Designing an antibody against ketopantoate hydroxymethyltransferase

The target is ketopantoate hydroxymethyltransferase from Bacillota: MIPITFLEDVADYVDGRITKVVLNGYYEITDFDVKQVREGIINMEYKVHNGAVPLITLIELRDSSNNVISSNNVYVPITTDTIITQTIRVKEG

The starting antibody Fv, numbered sequentially along each chain: VH: QVQLVESGGGVVQPGRSLRLSCAASGFTFSSYTMHWVRQAPGKGLEWVALIYLNPSNKYYADSVKGRFTISRDNSKNTVYLQVNTLRAEDTALYYCARFDGVKLGDKKVALDYWGQGTLVTVSS VL: QSVLTQPPSVSAAPGQMVTISCSGSSSYFAFPPVSWYQHLPGTAPKLLIYDNNKRPSGIPDRFSGSKSGTSVTLGITGLQTGDEADYYCGTLDLINRSWVFGGGTKLTVL

Folding the sequences together gives this model.
């Protein structure tokens, strides 16, 4: 069994690796309003300003070397300034 | 220097299969989305398929869905196009191209480097 | 059918200027950044313009791009016989998570 405190350490490591969001494979966001770990959950919030992209269909979380940490297909039209909230939970299996 | 070298083309009968390869060098291959683009004789450029950095994330032109499969092997710096159930209209010069979309401050969104192509001829 | 519309051909004499338009659907969103490609006979396509109006290193400044609304334009000044080629616009298809080219424009230099 993996202790909960170690799962939190893994979440801290993953949070440290995530340095940017890439929308649609081309639009990079490095400024997070929220990026923190609480109780083994990585919480992230960031803004997508109107005019940045017309529609989000792919969200990737990457490290500084462009390794993909997380990849999600989505459908989010951007018609006003939009806040995106993402969470990642580290679990033992 | 960025290089993309396609191979695996040839003359084949309809209904047969080929595997096209594109060997990449001079850049961190795993950090780029890769595309296949073809040009039939006397026609314009036609996009065929792409594969994102996550190899499970791949998309095809309607004209090839169900028949073609794109894949990548990041350990070999190679992208593949498996071409099954070939038809006469698949006769074309097949290019491999690198997509560069992520650049802070610049939204490149472009196929910035191309190979010289590999010719597929589907003939009875 | 391409969702990006280009004129099928343009022509002008050496030293003159041409423009090539690329128009997308203005459905419900502005389309993503557009790139332009030169395809010379017997060669691989080459990136000329990205992000609507930016030149990669090595592309002369007589090639330019602009955007107005849902239309983008490639401009070529000081035409040379070596500019005779096919020209394509291209962009992401965000809905289908794929790529699209315009139908291409053949440039003839007298």
């Amino acid at each position: 069994m993996i202790p909960i405190t170690f799962l939190e350490d893994v979440a801290d490591y993953v949070d440290g690796r995530i340095t940017k969001v890439v929308l649609n494979g081309y639009y990079e966001i490095t400024d997070f309003d929220v990026k923190q770990v609480r109780e083994g959950i990585i919480n992230m919030e960031y803004k997508v300003h109107n005019g940045a992209v017309p529609l989000i269909t792919l969200i990737e979380l990457r490290d500084s070397s462009n390794n993909v940490i997380s990849s999600n297909n989505v459908y989010v039209p951007i018609t006003t300034d939009t806040i995106i909230t993402q969470t990642i939970r580290v679990k033992e299996g | 220097q960025v290089q993309l070298v396609e191979s695996g083309g040839g003359v084949v009968q309809p209904g047969r299969s080929l595997r096209l390869s594109c060997a990449a060098s001079g850049f961190t291959f795993s950090s780029y989305t890769m595309h296949w683009v073809r040009q039939a004789p006397g026609k314009g450029l036609e996009w065929v398929a792409l594969i994102y950095l996550n190899p499970s994330n791949k998309y095809y032109a309607d004209s090839v869905k169900g028949r073609f499969t794109i894949s990548r092997d990041n350990s070999k710096n190679t992208v593949y196009l498996q071409v099954n159930t070939l038809r006469a209209e698949d006769t074309a010069l097949y290019y491999c191209a690198r997509f560069d979309g992520v650049k802070l401050g610049d939204k490149k969104v472009a196929l910035d480097y191309w190979g010289q192509g590999t010719l597929v001829t589907v003939s009875s | 059918q391409s969702v990006l519309t280009q004129p099928p051909s343009v022509s002008a004499a050496p030293g003159q200027m041409v423009t090539i338009s690329c128009s997308g659907s203005s459905s419900y969103f502005a389309f993503p950044p557009v790139s332009w490609y030169q395809h010379l006979p017997g060669t691989a396509p080459k990136l000329l313009i990205y992000d609507n109006n930016k030149r990669p290193s090595g592309i002369p400044d007589r090639f330019s791009g602009s955007k107005s609304g849902t239309s983008v334009t490639l401009g070529i000044t000081g035409l040379q016989t070596g500019d005779e080629a096919d020209y394509y616009c291209g962009t992401l298809d965000l809905i289908n998570r794929s790529w699209v080219f315009g139908g291409g424009t053949k440039l003839t230099v007298l």

All structures and effects described here are predictions from a structural model, plausible but untested by experiment.

Problem: Heavy-chain S31 hydrogen-bonds to the backbone of target S65, and heavy-chain N57 grazes target L58, S71 and N73. Does predicted binding go down with S to K at position 31 and N to L at position 57?

Solution: Yes, it goes down. Both positions keep their contacts, but heavy-chain L53 loses target R62 and heavy-chain K107 loses target Y27. The cause is unclear.

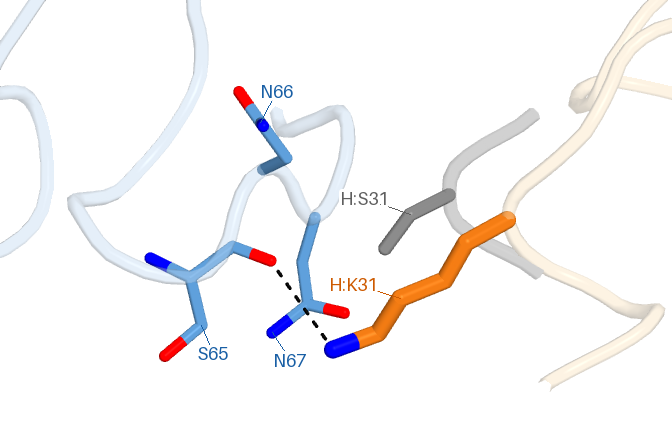
Heavy-chain S to K at position 31 near target S65, N66 and N67, with the old side chain gray, the new orange and the target blue. These views use one predicted model apiece and draw its polar contacts as dashes; some don't hold up in repeat predictions, and the text doesn't count them.

Problem: Heavy-chain Y59 hydrogen-bonds to target N73. Light-chain L94 lies against target N24, P54 and L55, and its backbone bonds to T57. Do Y to F at position 59 and L to I at position 94 favour binding?

Solution: They are predicted to disfavour it strongly, leaving no reliable binding arrangement. F lacks the bonding hydroxyl, and I branches closer to the backbone, which may spoil the fit.

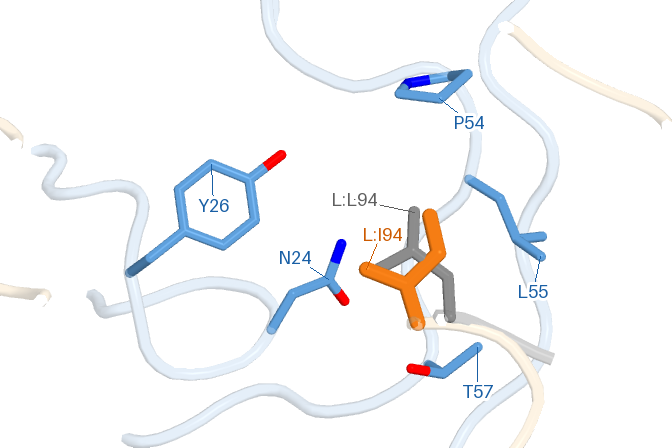
Light-chain L to I at position 94, with target N24, Y26, P54, L55 and T57.

Problem: Light-chain P33 and L92 both rest against target Y26. Tighter or looser binding after P to R at position 33 and L to E at position 92?

Solution: Much looser in the model, which cannot place the variant confidently. Partly burying charges beside that aromatic ring is probably costly.

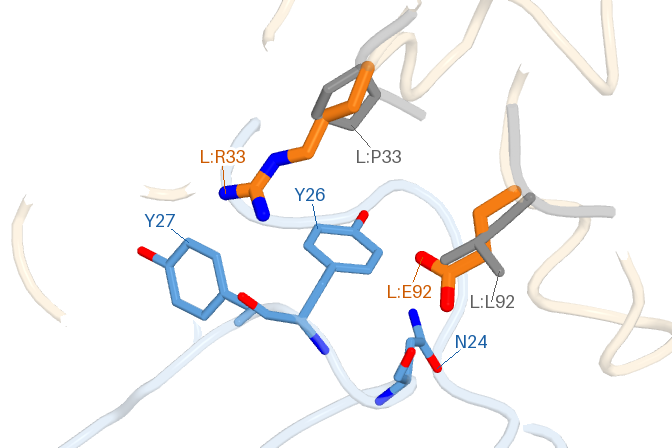
Light-chain P to R at position 33 and L to E at position 92, overlaid on the earlier complex, with target N24, Y26 and Y27.

Problem: Heavy-chain N57 grazes target L58, S71 and N73, and heavy-chain L104 grazes target E28. What happens to affinity with N to S at position 57 and L to I at position 104?

Solution: Predicted affinity falls. The shorter S57 reaches only target S71, and I104 has no lasting contact. Heavy-chain V102 also loses target E28, and light-chain P32 loses target Y26, suggesting a looser fit overall.

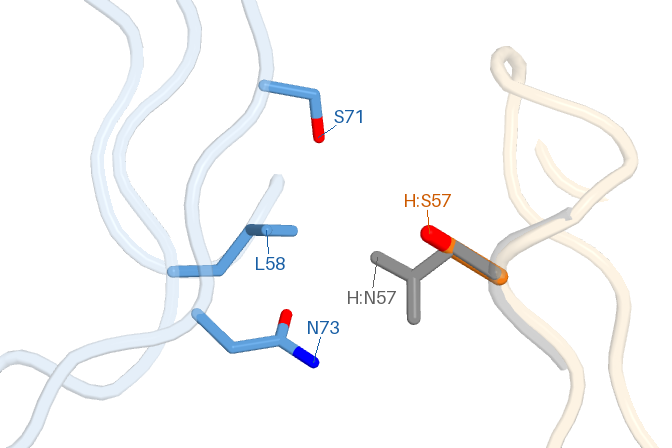
Heavy-chain N to S at position 57, with target L58, S71 and N73.

Problem: Heavy-chain V109 and light-chain L92 contact target Y26. Light-chain R97 lies against target T57 and N73 and bonds to the backbone of T57 and V74. How does binding respond to V to I at position 109, L to M at position 92 and R to Y at position 97?

Solution: It probably deteriorates sharply, as no dependable complex emerges. Reshaped packing around target Y26 or the bulky light-chain Y97 could be responsible.

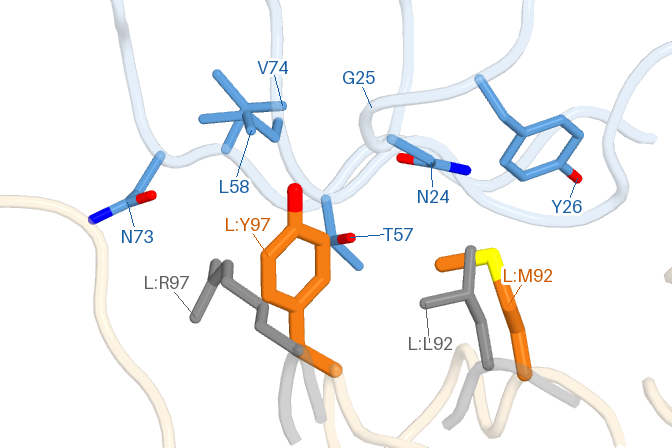
Light-chain R to Y at position 97 and L to M at position 92, with target N24, Y26, T57 and N73.

Problem: Heavy-chain L104 grazes target E28, and light-chain R97 bonds to the backbone of target T57 and V74. Gain, loss or no change from L to S at position 104 and R to H at position 97?

Solution: A predicted gain, and both substitutions carry forward. S104 has no steady contact, and H97 lies against target T57 without the old bonds. Light-chain P33 loses target Y26, but heavy-chain K107 gains bonds to the backbone of target G51 and A52, which may compensate.

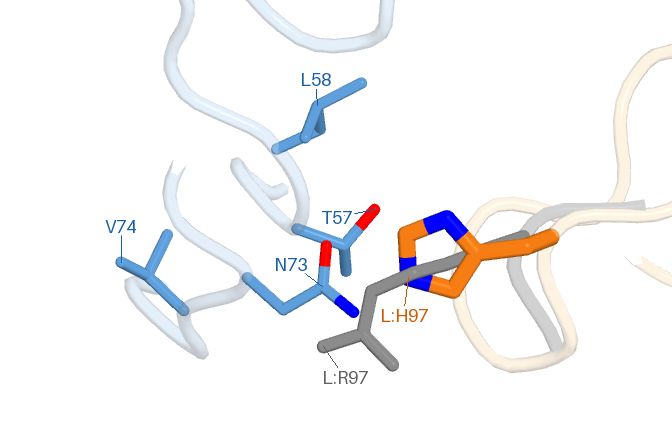
Light-chain R to H at position 97, with target T57, L58, N73 and V74.

Problem: Light-chain F29 now covers target P54, L55 and P77, and light-chain H97 meets target T57. Does predicted binding drop with F to V at position 29 and H to L at position 97?

Solution: Yes, steeply, and the variant finds no convincing placement. V may be too small for the nonpolar patch, and L cannot offer side-chain hydrogen bonds.

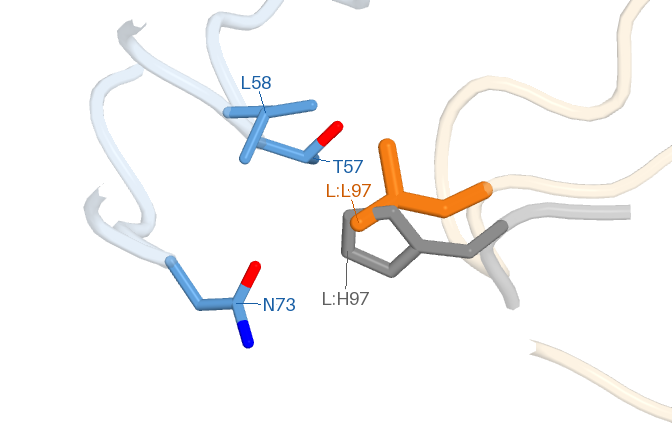
Light-chain H to L at position 97, with target T57, L58 and N73.

Problem: Heavy-chain G101 grazes target Y26. Heavy-chain V102 bonds backbone to backbone with it and contacts target Y26 and Y27. Do G to I at position 101 and V to G at position 102 help or hinder binding?

Solution: They are predicted to hinder it greatly, with no trustworthy complex. Adding bulk at one position and stripping it from the next may distort the loop.

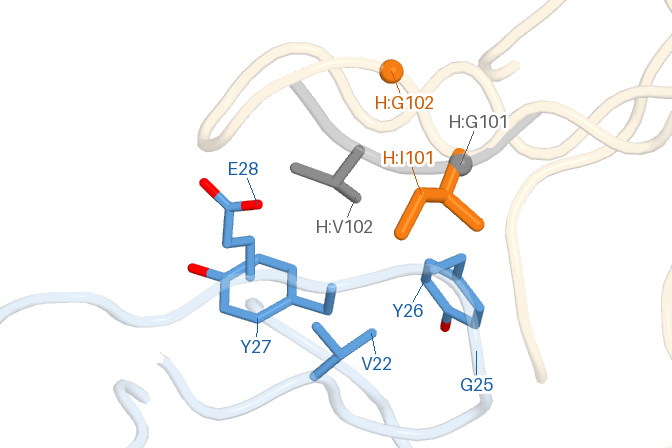
Heavy-chain G to I at position 101 and V to G at position 102, overlaid on the earlier complex, with target V22, Y26 and Y27.

Problem: Heavy-chain N57 grazes target L58, S71 and N73. Light-chain L92 contacts target Y26, and light-chain I95 skims target L55, T57 and Y75. Tighter or looser after N to D at position 57, L to Y at position 92 and I to V at position 95?

Solution: Far looser, the model predicts. The light-chain contacts persist. Heavy-chain D57 bonds to target S71 but sits near target E60, so repulsion between negative charges is a likely contributor.

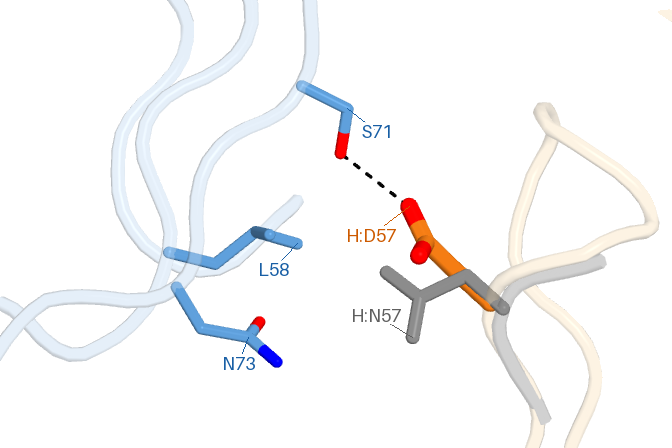
Heavy-chain N to D at position 57, with target L58, S71 and N73.

Problem: Heavy-chain N54 brushes target V68 and S71, and heavy-chain Y59 bonds to target N73. What happens to affinity with N to M at position 54 and Y to H at position 59?

Solution: Predicted affinity rises, and both substitutions stay. M54 settles against target V68 and S71, where a flexible nonpolar chain plausibly fits better. H59 only brushes target N73, which now bonds to heavy-chain N57. Heavy-chain S31 and light-chain H97 gain bonds to the target backbone, while heavy-chain K107 loses its bond to target G51.

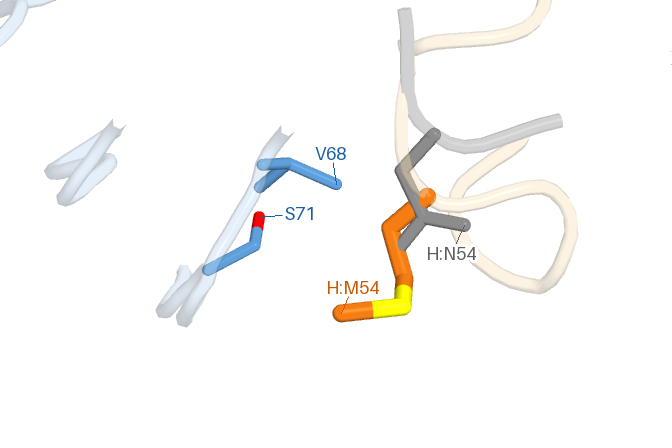
Heavy-chain N to M at position 54, with target V68 and S71.

Problem: Light-chain P56 has no steady target contact, and light-chain L92 contacts target Y26. How does binding respond to P to L at position 56 and L to Q at position 92?

Solution: It probably stays level, so neither is kept. L56 remains out of contact. Q92 holds target Y26 and adds a bond to the backbone of target N24, perhaps offset by light-chain P32 losing Y26.

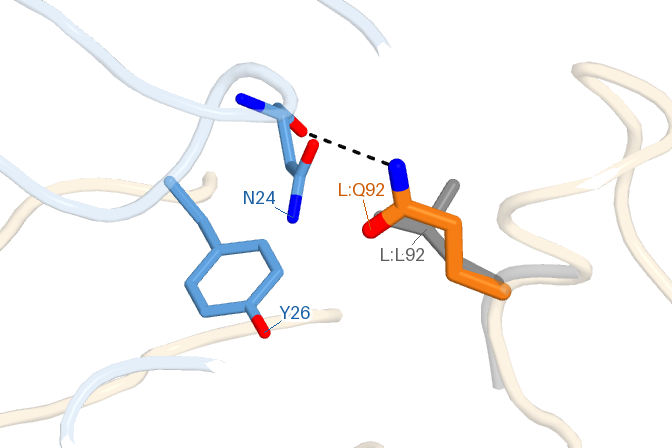
Light-chain L to Q at position 92, with target N24 and Y26.

Problem: Heavy-chain L53 contacts target R62 and V68, and heavy-chain N57 bonds to target N73. Light-chain L94 meets target N24, L55 and T57. Gain, loss or no change from L to A at position 53, N to Y at position 57 and L to I at position 94?

Solution: A large predicted loss, with no credible placement. A removes packing surface, and Y may crowd its site. Light-chain I94 again accompanies a collapse, though it is never tested alone.

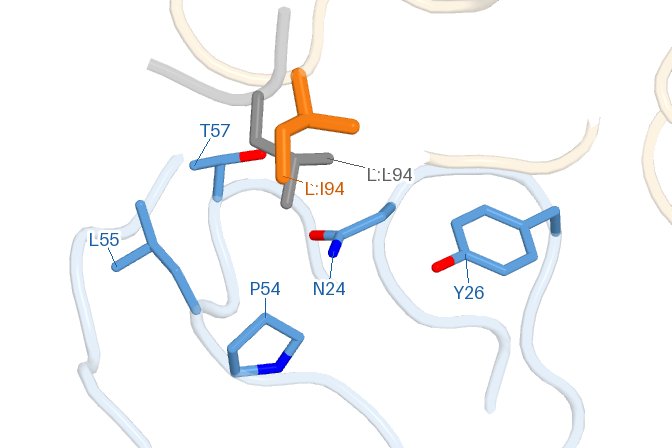
Light-chain L to I at position 94, with target N24, Y26, P54, L55 and T57.

Problem: Heavy-chain H59 brushes target N73, and light-chain P33 contacts target Y26. Light-chain H97 lies against target T57 and N73, bonding to T57's backbone. Does predicted binding decline with H to Y at position 59, P to F at position 33 and H to N at position 97?

Solution: Yes, it declines. Y59 regains its bond and F33 meets target Y26, but N97 only skims target T57, and heavy-chain S31 loses its bonds to the target backbone. These losses may outweigh the restored bond.

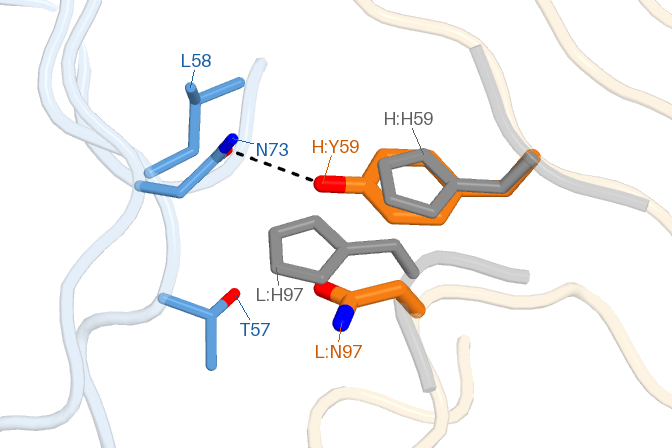
Light-chain H to N at position 97 and heavy-chain H to Y at position 59, with target T57, L58 and N73.

Problem: Light-chain F31 has no steady contact, while light-chain P33 and L92 flank target Y26. Do F to V at position 31, P to F at position 33 and L to Q at position 92 favour binding?

Solution: They are predicted to favour it, and this variant becomes the best design so far. V31 meets target P54, F33 and Q92 contact target Y26, and Q92 bonds to the backbone of target N24. Heavy-chain M54 and N57 also extend their contacts, although light-chain L94 loses target L55. F33 and Q92 appear in earlier variants without a gain, so V31 or the combination may matter.

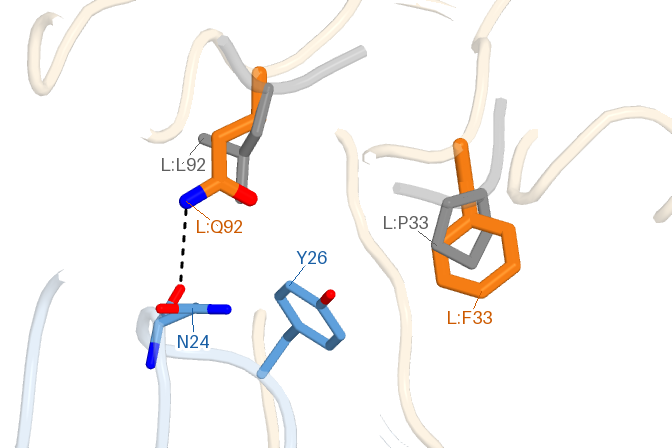
Light-chain L to Q at position 92 and P to F at position 33, with target N24 and Y26.

Problem: Heavy-chain S31 bonds to the backbone of target S65 and N66, and heavy-chain H59 brushes target N73. Tighter or looser after S to T at position 31 and H to S at position 59?

Solution: Neither, really, in the model, so neither is kept. T31 trades the bonds for packing against target N66, and S59 loses contact. Both positions seem to have some latitude.

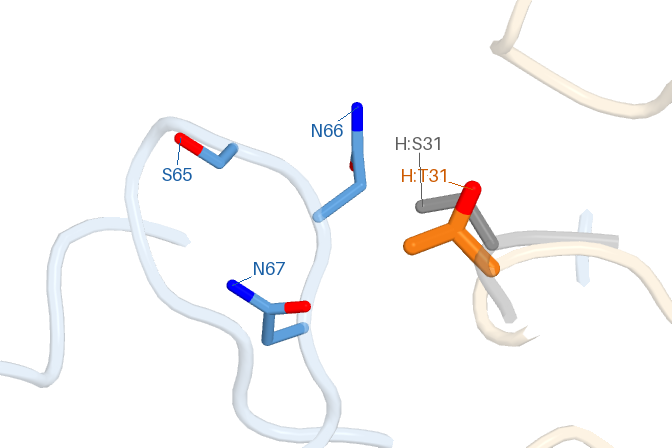
Heavy-chain S to T at position 31, with target S65, N66 and N67.

Problem: Heavy-chain S30, Y52 and K103 respectively graze target N67, rest on L58 and graze N66. What happens to affinity with S to I at position 30, Y to E at position 52 and K to R at position 103?

Solution: Predicted affinity falls sharply. I30 still grazes target N67, and R103 loses contact. E52 gives up the packing and approaches target E60, probably adding repulsion.

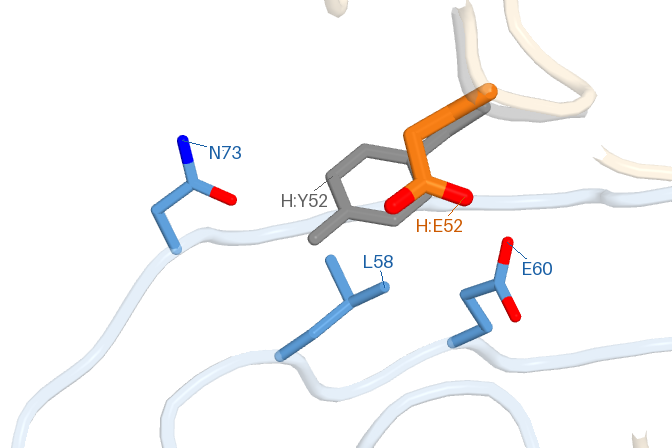
Heavy-chain Y to E at position 52, with target L58, E60 and N73.

Problem: Heavy-chain Y52 rests on target L58, and light-chain F33 on target Y26. How does binding respond to Y to N at position 52 and F to S at position 33?

Solution: It probably deteriorates greatly. N52 hardly reaches target L58, S33 loses contact, and heavy-chain M54 slips off target V68 and S70. Small polar side chains apparently cannot replace both rings.

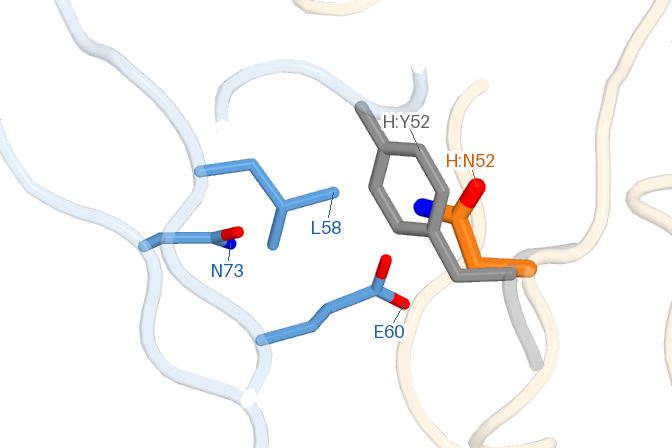
Heavy-chain Y to N at position 52, with target L58, E60 and N73.

The best design overall, predicted to bind far better than the start, carries heavy-chain M54, H59 and S104 and light-chain V31, F33, Q92 and H97: VH: QVQLVESGGGVVQPGRSLRLSCAASGFTFSSYTMHWVRQAPGKGLEWVALIYLMPSNKHYADSVKGRFTISRDNSKNTVYLQVNTLRAEDTALYYCARFDGVKSGDKKVALDYWGQGTLVTVSS VL: QSVLTQPPSVSAAPGQMVTISCSGSSSYFAVPFVSWYQHLPGTAPKLLIYDNNKRPSGIPDRFSGSKSGTSVTLGITGLQTGDEADYYCGTQDLINHSWVFGGGTKLTVL

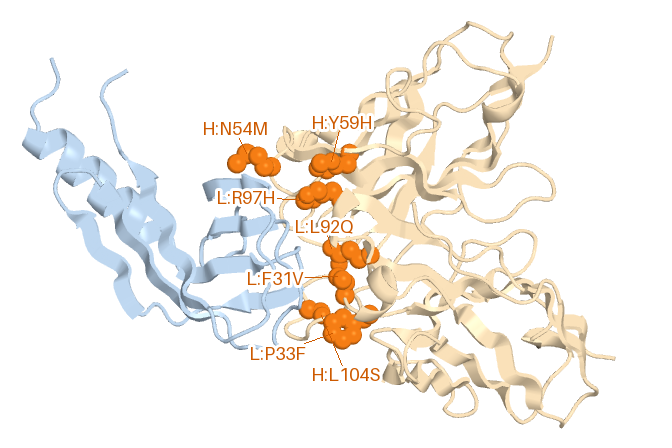
The final complex, with the target pale blue, the binder pale orange and changed side chains as orange spheres.

The predictions favour surrounding target Y26 with mostly nonpolar side chains, including heavy-chain V102 and V109 and light-chain F33, alongside a neutral light-chain Q92 that bonds to the backbone of target N24. They favour an aromatic heavy-chain Y52 on target L58, nonpolar heavy-chain L53 and M54 on target V68, and a neutral, polar heavy-chain N57 for target S71 and N73. Light-chain L94 and H97 bond to target T57, while nonpolar light-chain V31 and I95 cover target P54 and L55.

Since substitutions always come in groups, the warnings are inferences. The predictions argue against acidic residues near target E60, new charges at light-chain 33 and 92, I at light-chain 94, reshaping heavy-chain 101 and 102, and shrinking the side chains that cover nonpolar patches.